# Shaping a nanobody against UPF0213 protein NMB0361

The target is UPF0213 protein NMB0361 from Pseudomonadota, possibly a single domain of it. Its binding site spans helices, strands and nearby loops, mixing nonpolar side chains with exposed backbone.

Target sequence: MNASNWSVYLILCENSAFYCGISPNPQQRLAAHTTGKGAKYTRVFKPVAMRIVAGGMDKGTALRQEIAVKKLTAAQKRQLWEQAEKMPSET

Starting nanobody (VHH): QWQLVESGGGLVQAGGSLRLSCTASGFTVSRYLMGWYRQTAGNEREWVAFIYRSGIPIYADSVKGRFTISRDNAKNTVYLQMNSLKPEDTAVYYCAAQSARRYIQSWGQGTPVTVSS

Predicted structure:
């Protein structure tokens, strides 16, 4: 319940939009999105890449940050994306 | 080796303002996710605000519109401007630094804020 291993991530989708989510295991979550078992949005607009924008938090904090990140504009999400570390699979 | 030093806390009447400062040494604040948490006695530490490496701020709903986080990279310092303070904002405020992939890598010692009615 109070594990501090949750991350907030962004997925760049093929329509150039961003999907925001949280996970305690981002690598596994990306796999779910990629195989169509993740979310309705990423089944329609296929994931291109994922980046972690904040990690190392409990689930409650991650949920609150997810809400805040989802309210950002597309340009702001792009800025978060550009500064985030790439997942190993991008390179 | 990493240090965060919070300052600027104190006693203030409801409706007032305070500005908290967090000066870092041993690392560069612009390279990390910087933020503020607060804690009341007997309770868990509550997230207040973060500023991403890009400079984009995010806030908990309870403080949005009243608090502003900012960063001065030349002074290696992060600020929390707290306006329209309420008694519910009474807490010890902690500055924190973390990477996107890692747990909180460092905390400051905290600066107490008391808001009287």

All structures and binding effects here are computed, so experiments might show something different. Numbering is sequential along each chain.

At the start, the binder's CDR2 loop and neighbouring framework lie mainly against the target's helices, while CDR3 meets the target strand around Gly55. Each trial makes one or more swaps in the parent, the best design so far, and is compared with it.

## Trial 1: Tyr103Asn

Problem: What happens when a CDR3 aromatic ring becomes a small amide?

Solution: Tyr103Asn leaves predicted affinity about the same, and the parent stays. Tyrosine rests against target Ser4 and Gly56, which asparagine hardly reaches, so the ring's contacts seem to add little in this design.

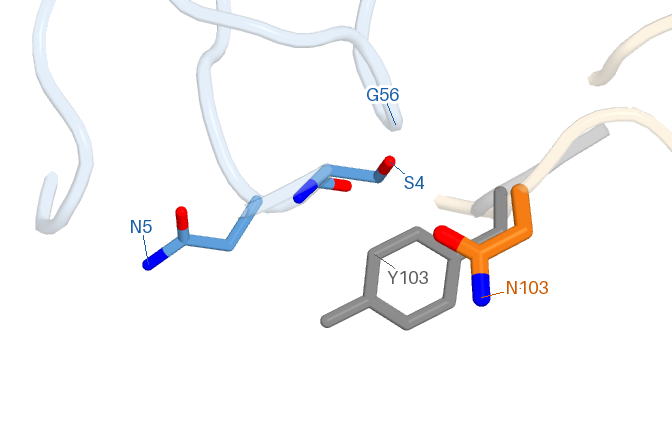
Tyr103Asn near target Ser4, Asn5 and Gly56, with the old side chain gray, the new one orange and target residues blue. Each close-up shows one of several predicted models, with close polar atoms joined by dashes; some don't hold up in repeat predictions, and the text doesn't count them.

## Trial 2: Ile58Tyr

Problem: How does a larger, aromatic side chain fare at this CDR2 position?

Solution: Ile58Tyr is predicted to weaken binding greatly and is dropped. Isoleucine lies against Gln65 and Ala68 on a target helix. The variant has no reliable pose, but the ring may be too bulky for that space.

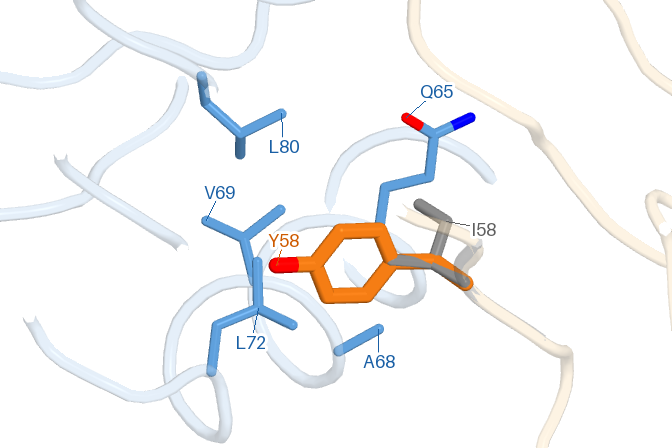
Ile58Tyr laid onto the parent's pose, near target Gln65, Ala68 and Leu72.

## Trial 3: Gln98Asp

Problem: What does a shorter, acidic residue do here in CDR3?

Solution: Predicted affinity holds roughly level with Gln98Asp, so the parent remains. Both residues hydrogen-bond to the backbone of target Gly55. Aspartate also presses against that glycine and binder Tyr37 meets target Thr61, but binder Ala100 loses its backbone hydrogen bond to target Gly55. These changes may cancel.

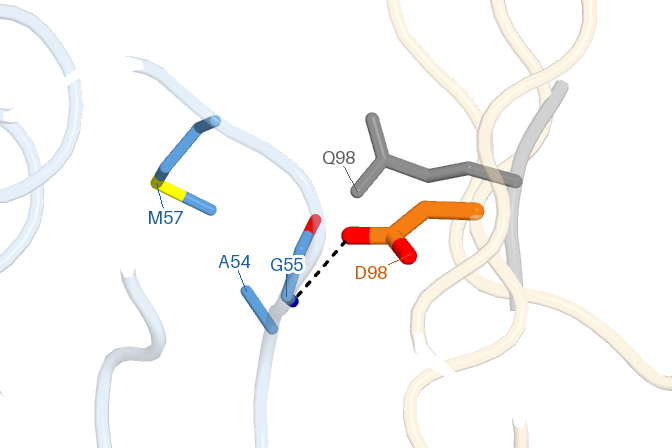
Gln98Asp beside target Ala54, Gly55 and Met57.

## Trial 4: Arg53Tyr and Arg101Glu

Problem: What if a CDR2 arginine turns aromatic and a CDR3 arginine turns acidic?

Solution: Arg53Tyr with Arg101Glu gives a poorer predicted binder, which is set aside. In the parent, Arg53 hydrogen-bonds to the backbone of target Gln83, and Arg101 forms a salt bridge with target Glu85. Glutamate could turn that attraction into repulsion, although the pose is uncertain and neither swap is tested alone.

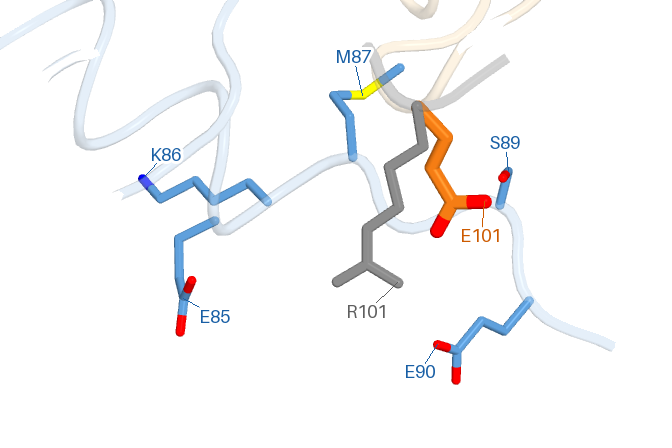
Arg101Glu near target Glu85 and Lys86.

## Trial 5: Ile58Asp

Problem: How does a small, charged residue compare with this CDR2 isoleucine?

Solution: Predicted affinity decreases sharply with Ile58Asp, and isoleucine stays. No dependable pose emerges, but burying a carboxylate against target Gln65 and Ala68 would plausibly be costly. Together with trial 2, this suggests that both size and nonpolar character matter.

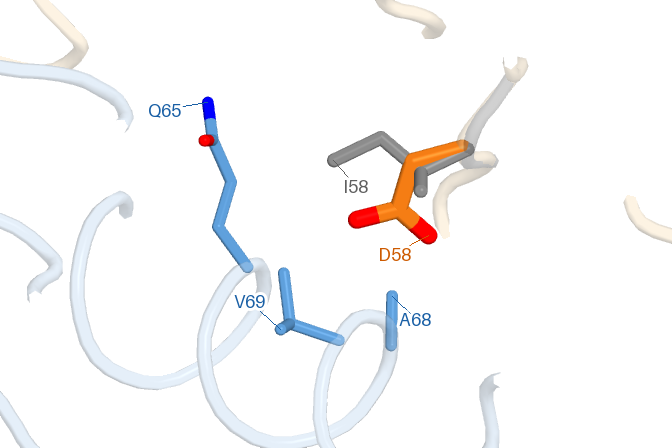
Ile58Asp laid onto the parent's pose, near target Gln65, Ala68 and Val69.

## Trial 6: Ser54Gly

Problem: What follows from removing a small CDR2 side chain?

Solution: Ser54Gly makes little difference to predicted affinity and is not kept. Serine touches target Gln79, whereas glycine only grazes target Gln83. The serine's contact appears dispensable.

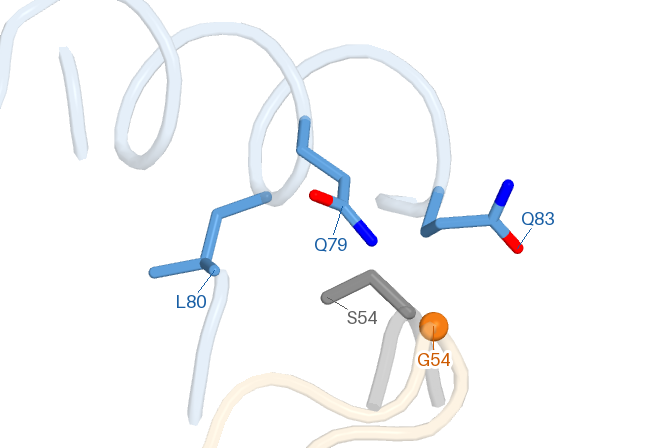
Ser54Gly beside target Gln79, Leu80 and Gln83.

## Trial 7: Ile56Val, Ser99Asp and Tyr103Asn

Problem: What if CDR2 loses a methyl group while CDR3 takes an acid and an amide?

Solution: Ile56Val, Ser99Asp and Tyr103Asn together are predicted to strengthen binding, making a new parent. Valine keeps isoleucine's contacts with target Leu72, Gln76, Gln79 and Leu80. Binder Asp99 finds no steady partner, but Asn103 now touches target Asn5 and hydrogen-bonds to the backbone of target Gly56.

Elsewhere in the binder, Tyr37 and Gln98 gain packing, while Ala100 loses its backbone hydrogen bond. Tyr103Asn alone is neutral in trial 1, so the gain presumably needs at least one of its companions.

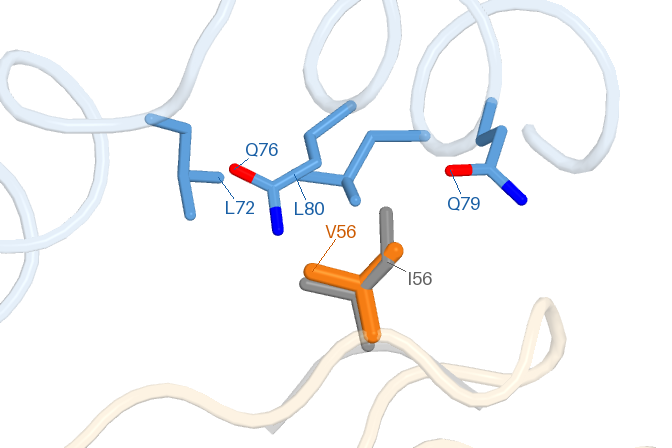
Ile56Val among target Leu72, Gln76, Gln79 and Leu80.

## Trial 8: Gln98Leu

Problem: How does a nonpolar side chain fare in place of this CDR3 amide?

Solution: Predicted affinity increases with Gln98Leu, which is carried forward. Glutamine's hydrogen bond to the backbone of target Gly55 gives way to leucine packing against target Gly56 and Met57. Nonpolar contact with the methionine may be worth more than the lost bond, though several CDR2 contacts also shift.

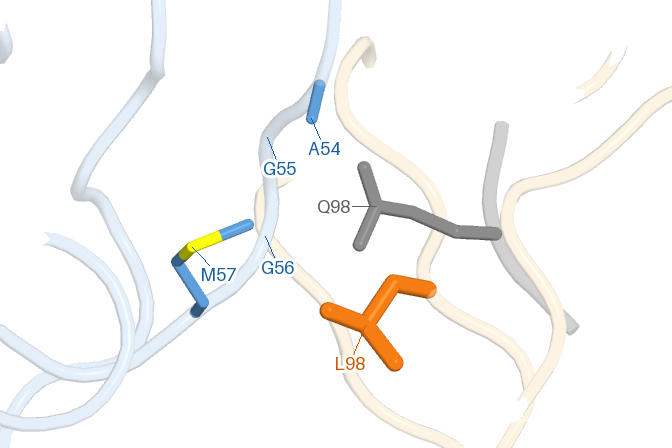
Gln98Leu beside target Gly55, Gly56 and Met57.

## Trial 9: Val56Asn and Ala100Thr

Problem: What happens when small nonpolar residues in CDR2 and CDR3 become polar?

Solution: Val56Asn with Ala100Thr is a far poorer predicted binder and is discarded. In the parent, Val56 sits against target Leu72, Gln79 and Leu80, and Ala100 against target Gly55. The variant cannot be placed reliably. Asparagine may suit the leucines badly, or threonine may crowd the strand.

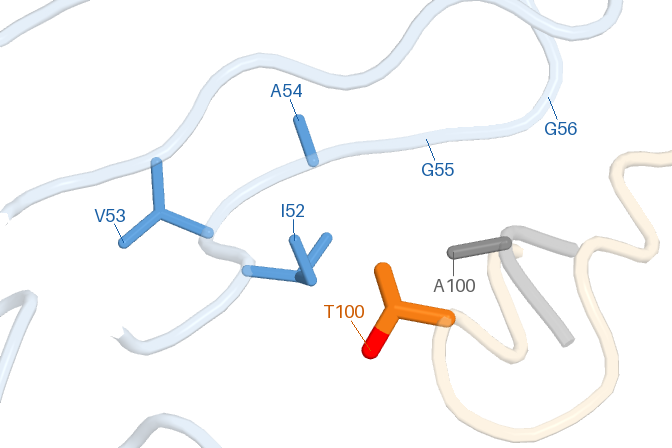
Ala100Thr along the target strand from Ile52 to Gly56.

## Trial 10: Phe50Tyr, Tyr52Phe and Leu98Arg

Problem: What if a hydroxyl moves between two CDR2 rings and CDR3 gains a positive charge?

Solution: Predicted affinity is much lower with Phe50Tyr, Tyr52Phe and Leu98Arg, so the parent stands. Binder Phe50 contacts target Thr61 and Gln65, where an added hydroxyl might not fit. Phenylalanine cannot make binder Tyr52's hydrogen bond to target Gln65, and arginine would bring charge beside target Met57. With three swaps and no trustworthy pose, the cause stays open.

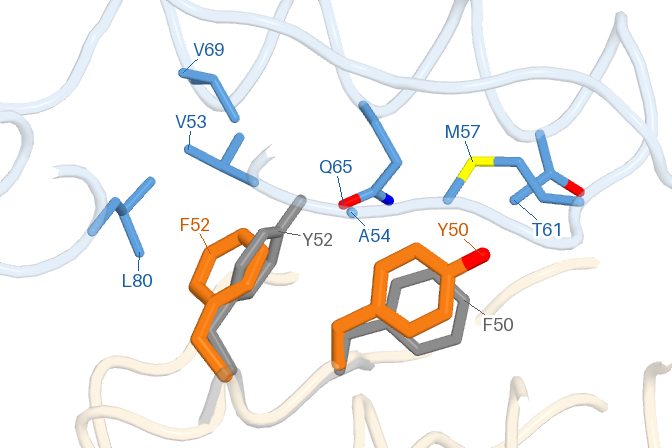
Phe50Tyr and Tyr52Phe laid onto the parent's pose, near target Val53, Thr61, Gln65 and Leu80.

## Trial 11: Arg53Lys and Ser54Ala

Problem: What do two conservative swaps at neighbouring CDR2 positions do?

Solution: Arg53Lys with Ser54Ala yields a better predicted binder, which becomes the parent. Lysine gives up arginine's hydrogen bond to the backbone of target Gln83 and only brushes the surface. Alanine keeps serine's contacts with target Gln79 and Gln83 and adds target Leu80. A better nonpolar match is plausible, but neither swap is isolated.

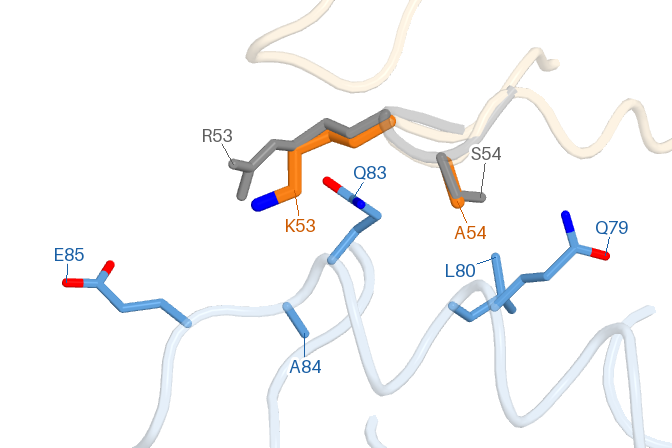
Arg53Lys and Ser54Ala near target Gln79, Leu80, Gln83 and Ala84.

## Trial 12: Asn103Gly, Ile104Arg and Gln105Ala

Problem: What if two CDR3 amides are removed and an arginine goes between them?

Solution: Asn103Gly, Ile104Arg and Gln105Ala leave predicted affinity essentially unchanged and are not adopted. Binder Asn103's packing with target Asn5 fades, as do binder Gln105's contacts with target Ser4 and Gly56. Position 104 stays peripheral, and binder Leu98 gains contact with target Gly55. The contacts do not clearly explain the level result.

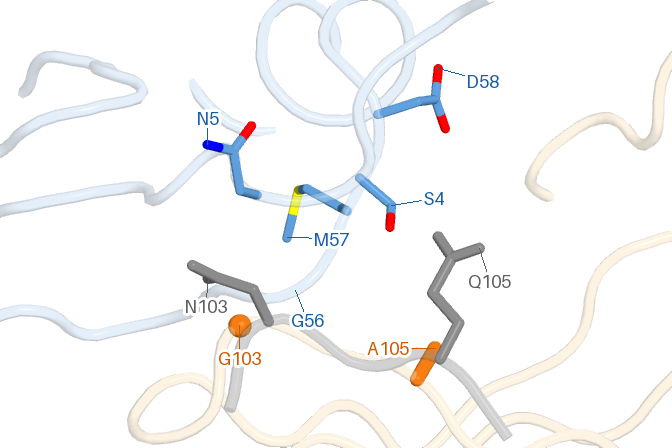
Asn103Gly and Gln105Ala near target Ser4, Asn5 and Gly56.

## Trial 13: Tyr52Arg, Asn103Ile and Gln105Arg

Problem: How do arginines in CDR2 and CDR3 fare alongside a new CDR3 isoleucine?

Solution: Tyr52Arg, Asn103Ile and Gln105Arg are predicted to weaken binding severely, and none is kept. Binder Tyr52 lies against target Val53, Ala54 and Leu80, a nonpolar patch unlikely to welcome a charge. The pose is unresolved, and disturbed CDR3 contacts with target Ser4, Asn5 and Gly56 could also contribute.

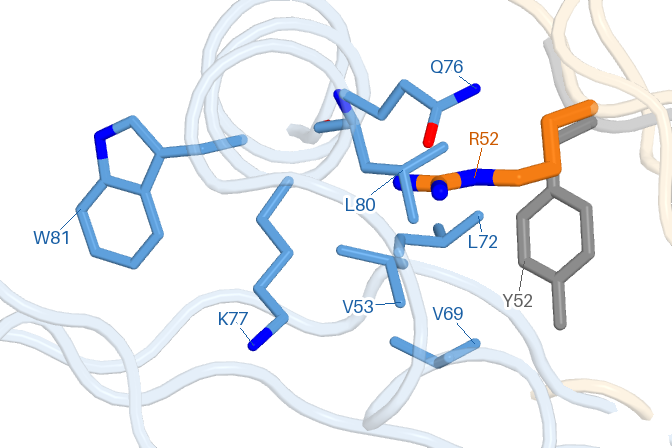
Tyr52Arg laid onto the parent's pose, near target Val53, Leu72 and Leu80.

## Trial 14: Lys53Ala and Ile58Phe

Problem: What happens when one CDR2 side chain shrinks and another grows?

Solution: With Lys53Ala and Ile58Phe, predicted affinity decreases steeply, so the parent is retained. Its Lys53 scarcely meets the target, whereas its Ile58 nestles against target Ala68 and Leu72. Crowding by the ring would echo trial 2, but the paired swaps and the lack of a credible pose leave this an inference.

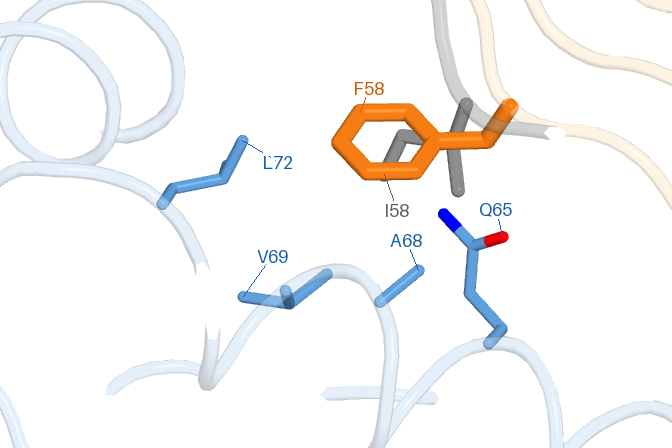
Ile58Phe beside target Gln65, Ala68, Val69 and Leu72.

## Trial 15: Gln105Ala

Problem: What does trimming this CDR3 glutamine do on its own?

Solution: Predicted affinity is higher with Gln105Ala, and it joins the parent. The swap sacrifices packing with target Ser4 and a hydrogen bond to the backbone of target Gly56. However, binder Asn103 gains a hydrogen bond to the backbone of target Asn5, and binder Ala100 shifts from target Gly55 to target Ala54. Alanine may let the loop settle better, a benefit perhaps masked by the other swaps in trial 12.

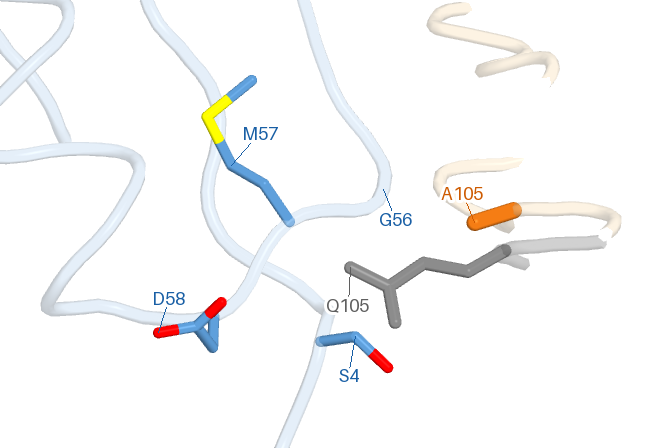
Gln105Ala near target Ser4, Gly56 and Asp58.

## Trial 16: Asn103Tyr

Problem: What if the original tyrosine returns to CDR3?

Solution: Asn103Tyr makes a much poorer predicted binder, so asparagine stays. Tyrosine still touches target Asn5 but lacks asparagine's hydrogen bonds to the backbone of target Asn5 and Gly56. Those bonds are absent in trial 1, which may explain why the two residues are interchangeable there. A swap's effect can depend on its surroundings.

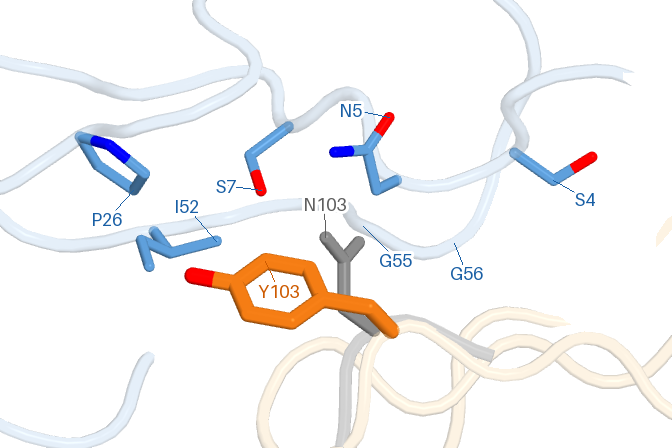
Asn103Tyr near target Ser4, Asn5 and Gly56.

## Trial 17: Val56Ile and Leu98Val

Problem: What comes of lengthening a nonpolar side chain in CDR2 and shortening one in CDR3?

Solution: Val56Ile with Leu98Val is predicted to weaken binding markedly and is rejected. No convincing pose is found. Valine may fall short of leucine's contacts with target Gly55, Gly56 and Met57. Isoleucine at binder position 56 fits beside target Leu72 and Leu80 in the starting design, but it could still share the blame here.

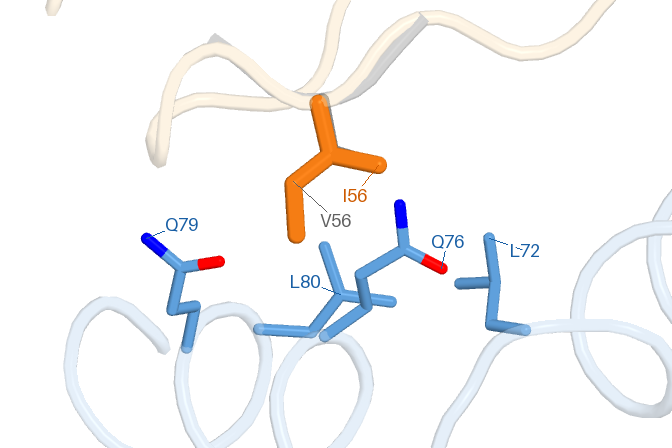
Val56Ile among target Leu72, Gln76, Gln79 and Leu80.

## Trial 18: Leu98Gln and Asn103Tyr

Problem: How do two original CDR3 residues fare when restored together?

Solution: Predicted affinity is far lower with Leu98Gln and Asn103Tyr, leaving the parent in place. Glutamine regains its hydrogen bond to target Gly55 but loses leucine's packing, and tyrosine again forfeits asparagine's bonds to the target backbone. A restored salt bridge between binder Asp61 and target Lys71 apparently cannot compensate. Trial 16 suggests that tyrosine alone could cause a large loss.

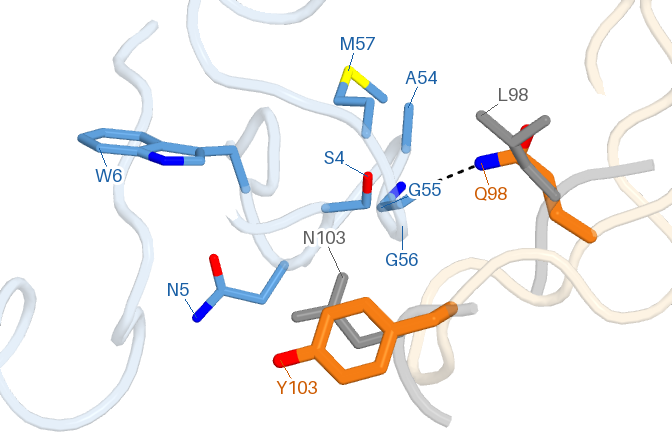
Leu98Gln and Asn103Tyr near target Asn5, Gly55, Gly56 and Met57.

## The final design

The best design comes from trial 15 and carries Arg53Lys, Ser54Ala, Ile56Val, Gln98Leu, Ser99Asp, Tyr103Asn and Gln105Ala. It is a far better predicted binder than the start, with a confidently modelled interface.

Final sequence: QWQLVESGGGLVQAGGSLRLSCTASGFTVSRYLMGWYRQTAGNEREWVAFIYKAGVPIYADSVKGRFTISRDNAKNTVYLQMNSLKPEDTAVYYCAALDARRNIASWGQGTPVTVSS

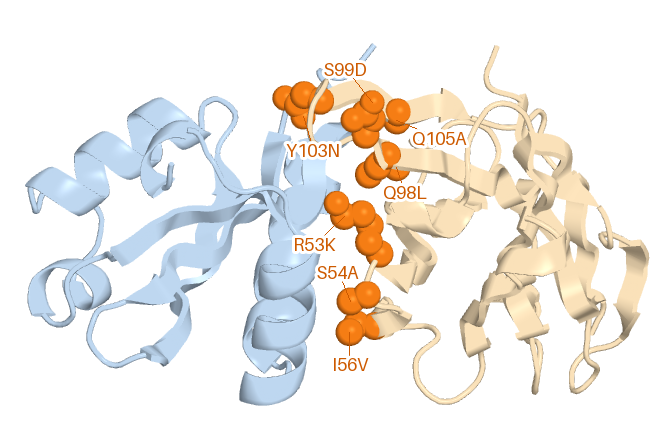
The final complex, with the target pale blue, the binder pale orange and side chains that differ from the start as orange spheres.

## What this target wants from a binder

Against the target's helices, the predictions favor compact nonpolar side chains in CDR2: Ile58 on target Ala68, Val69 and Leu72, Val56 on target Leu72 and Leu80, and binder Ala54 beside target Gln79. The binder's aromatic Trp47, Phe50 and Tyr52 surround target Gln65, and its Arg101 pairs with target Glu85, though no trial isolates these four.

Along the target strand, the predictions favor binder Leu98 against target Met57, binder Asn103 bonding to the backbone of target Asn5 and Gly56, and a small alanine at binder position 105.

They argue against a ring or an acid at binder position 58, and against tyrosine at 103 once asparagine's hydrogen bonds are in place. Combined swaps also caution, less firmly, against replacing binder Tyr52, making position 56 polar, putting arginine or valine at 98, or reversing the charge at 101.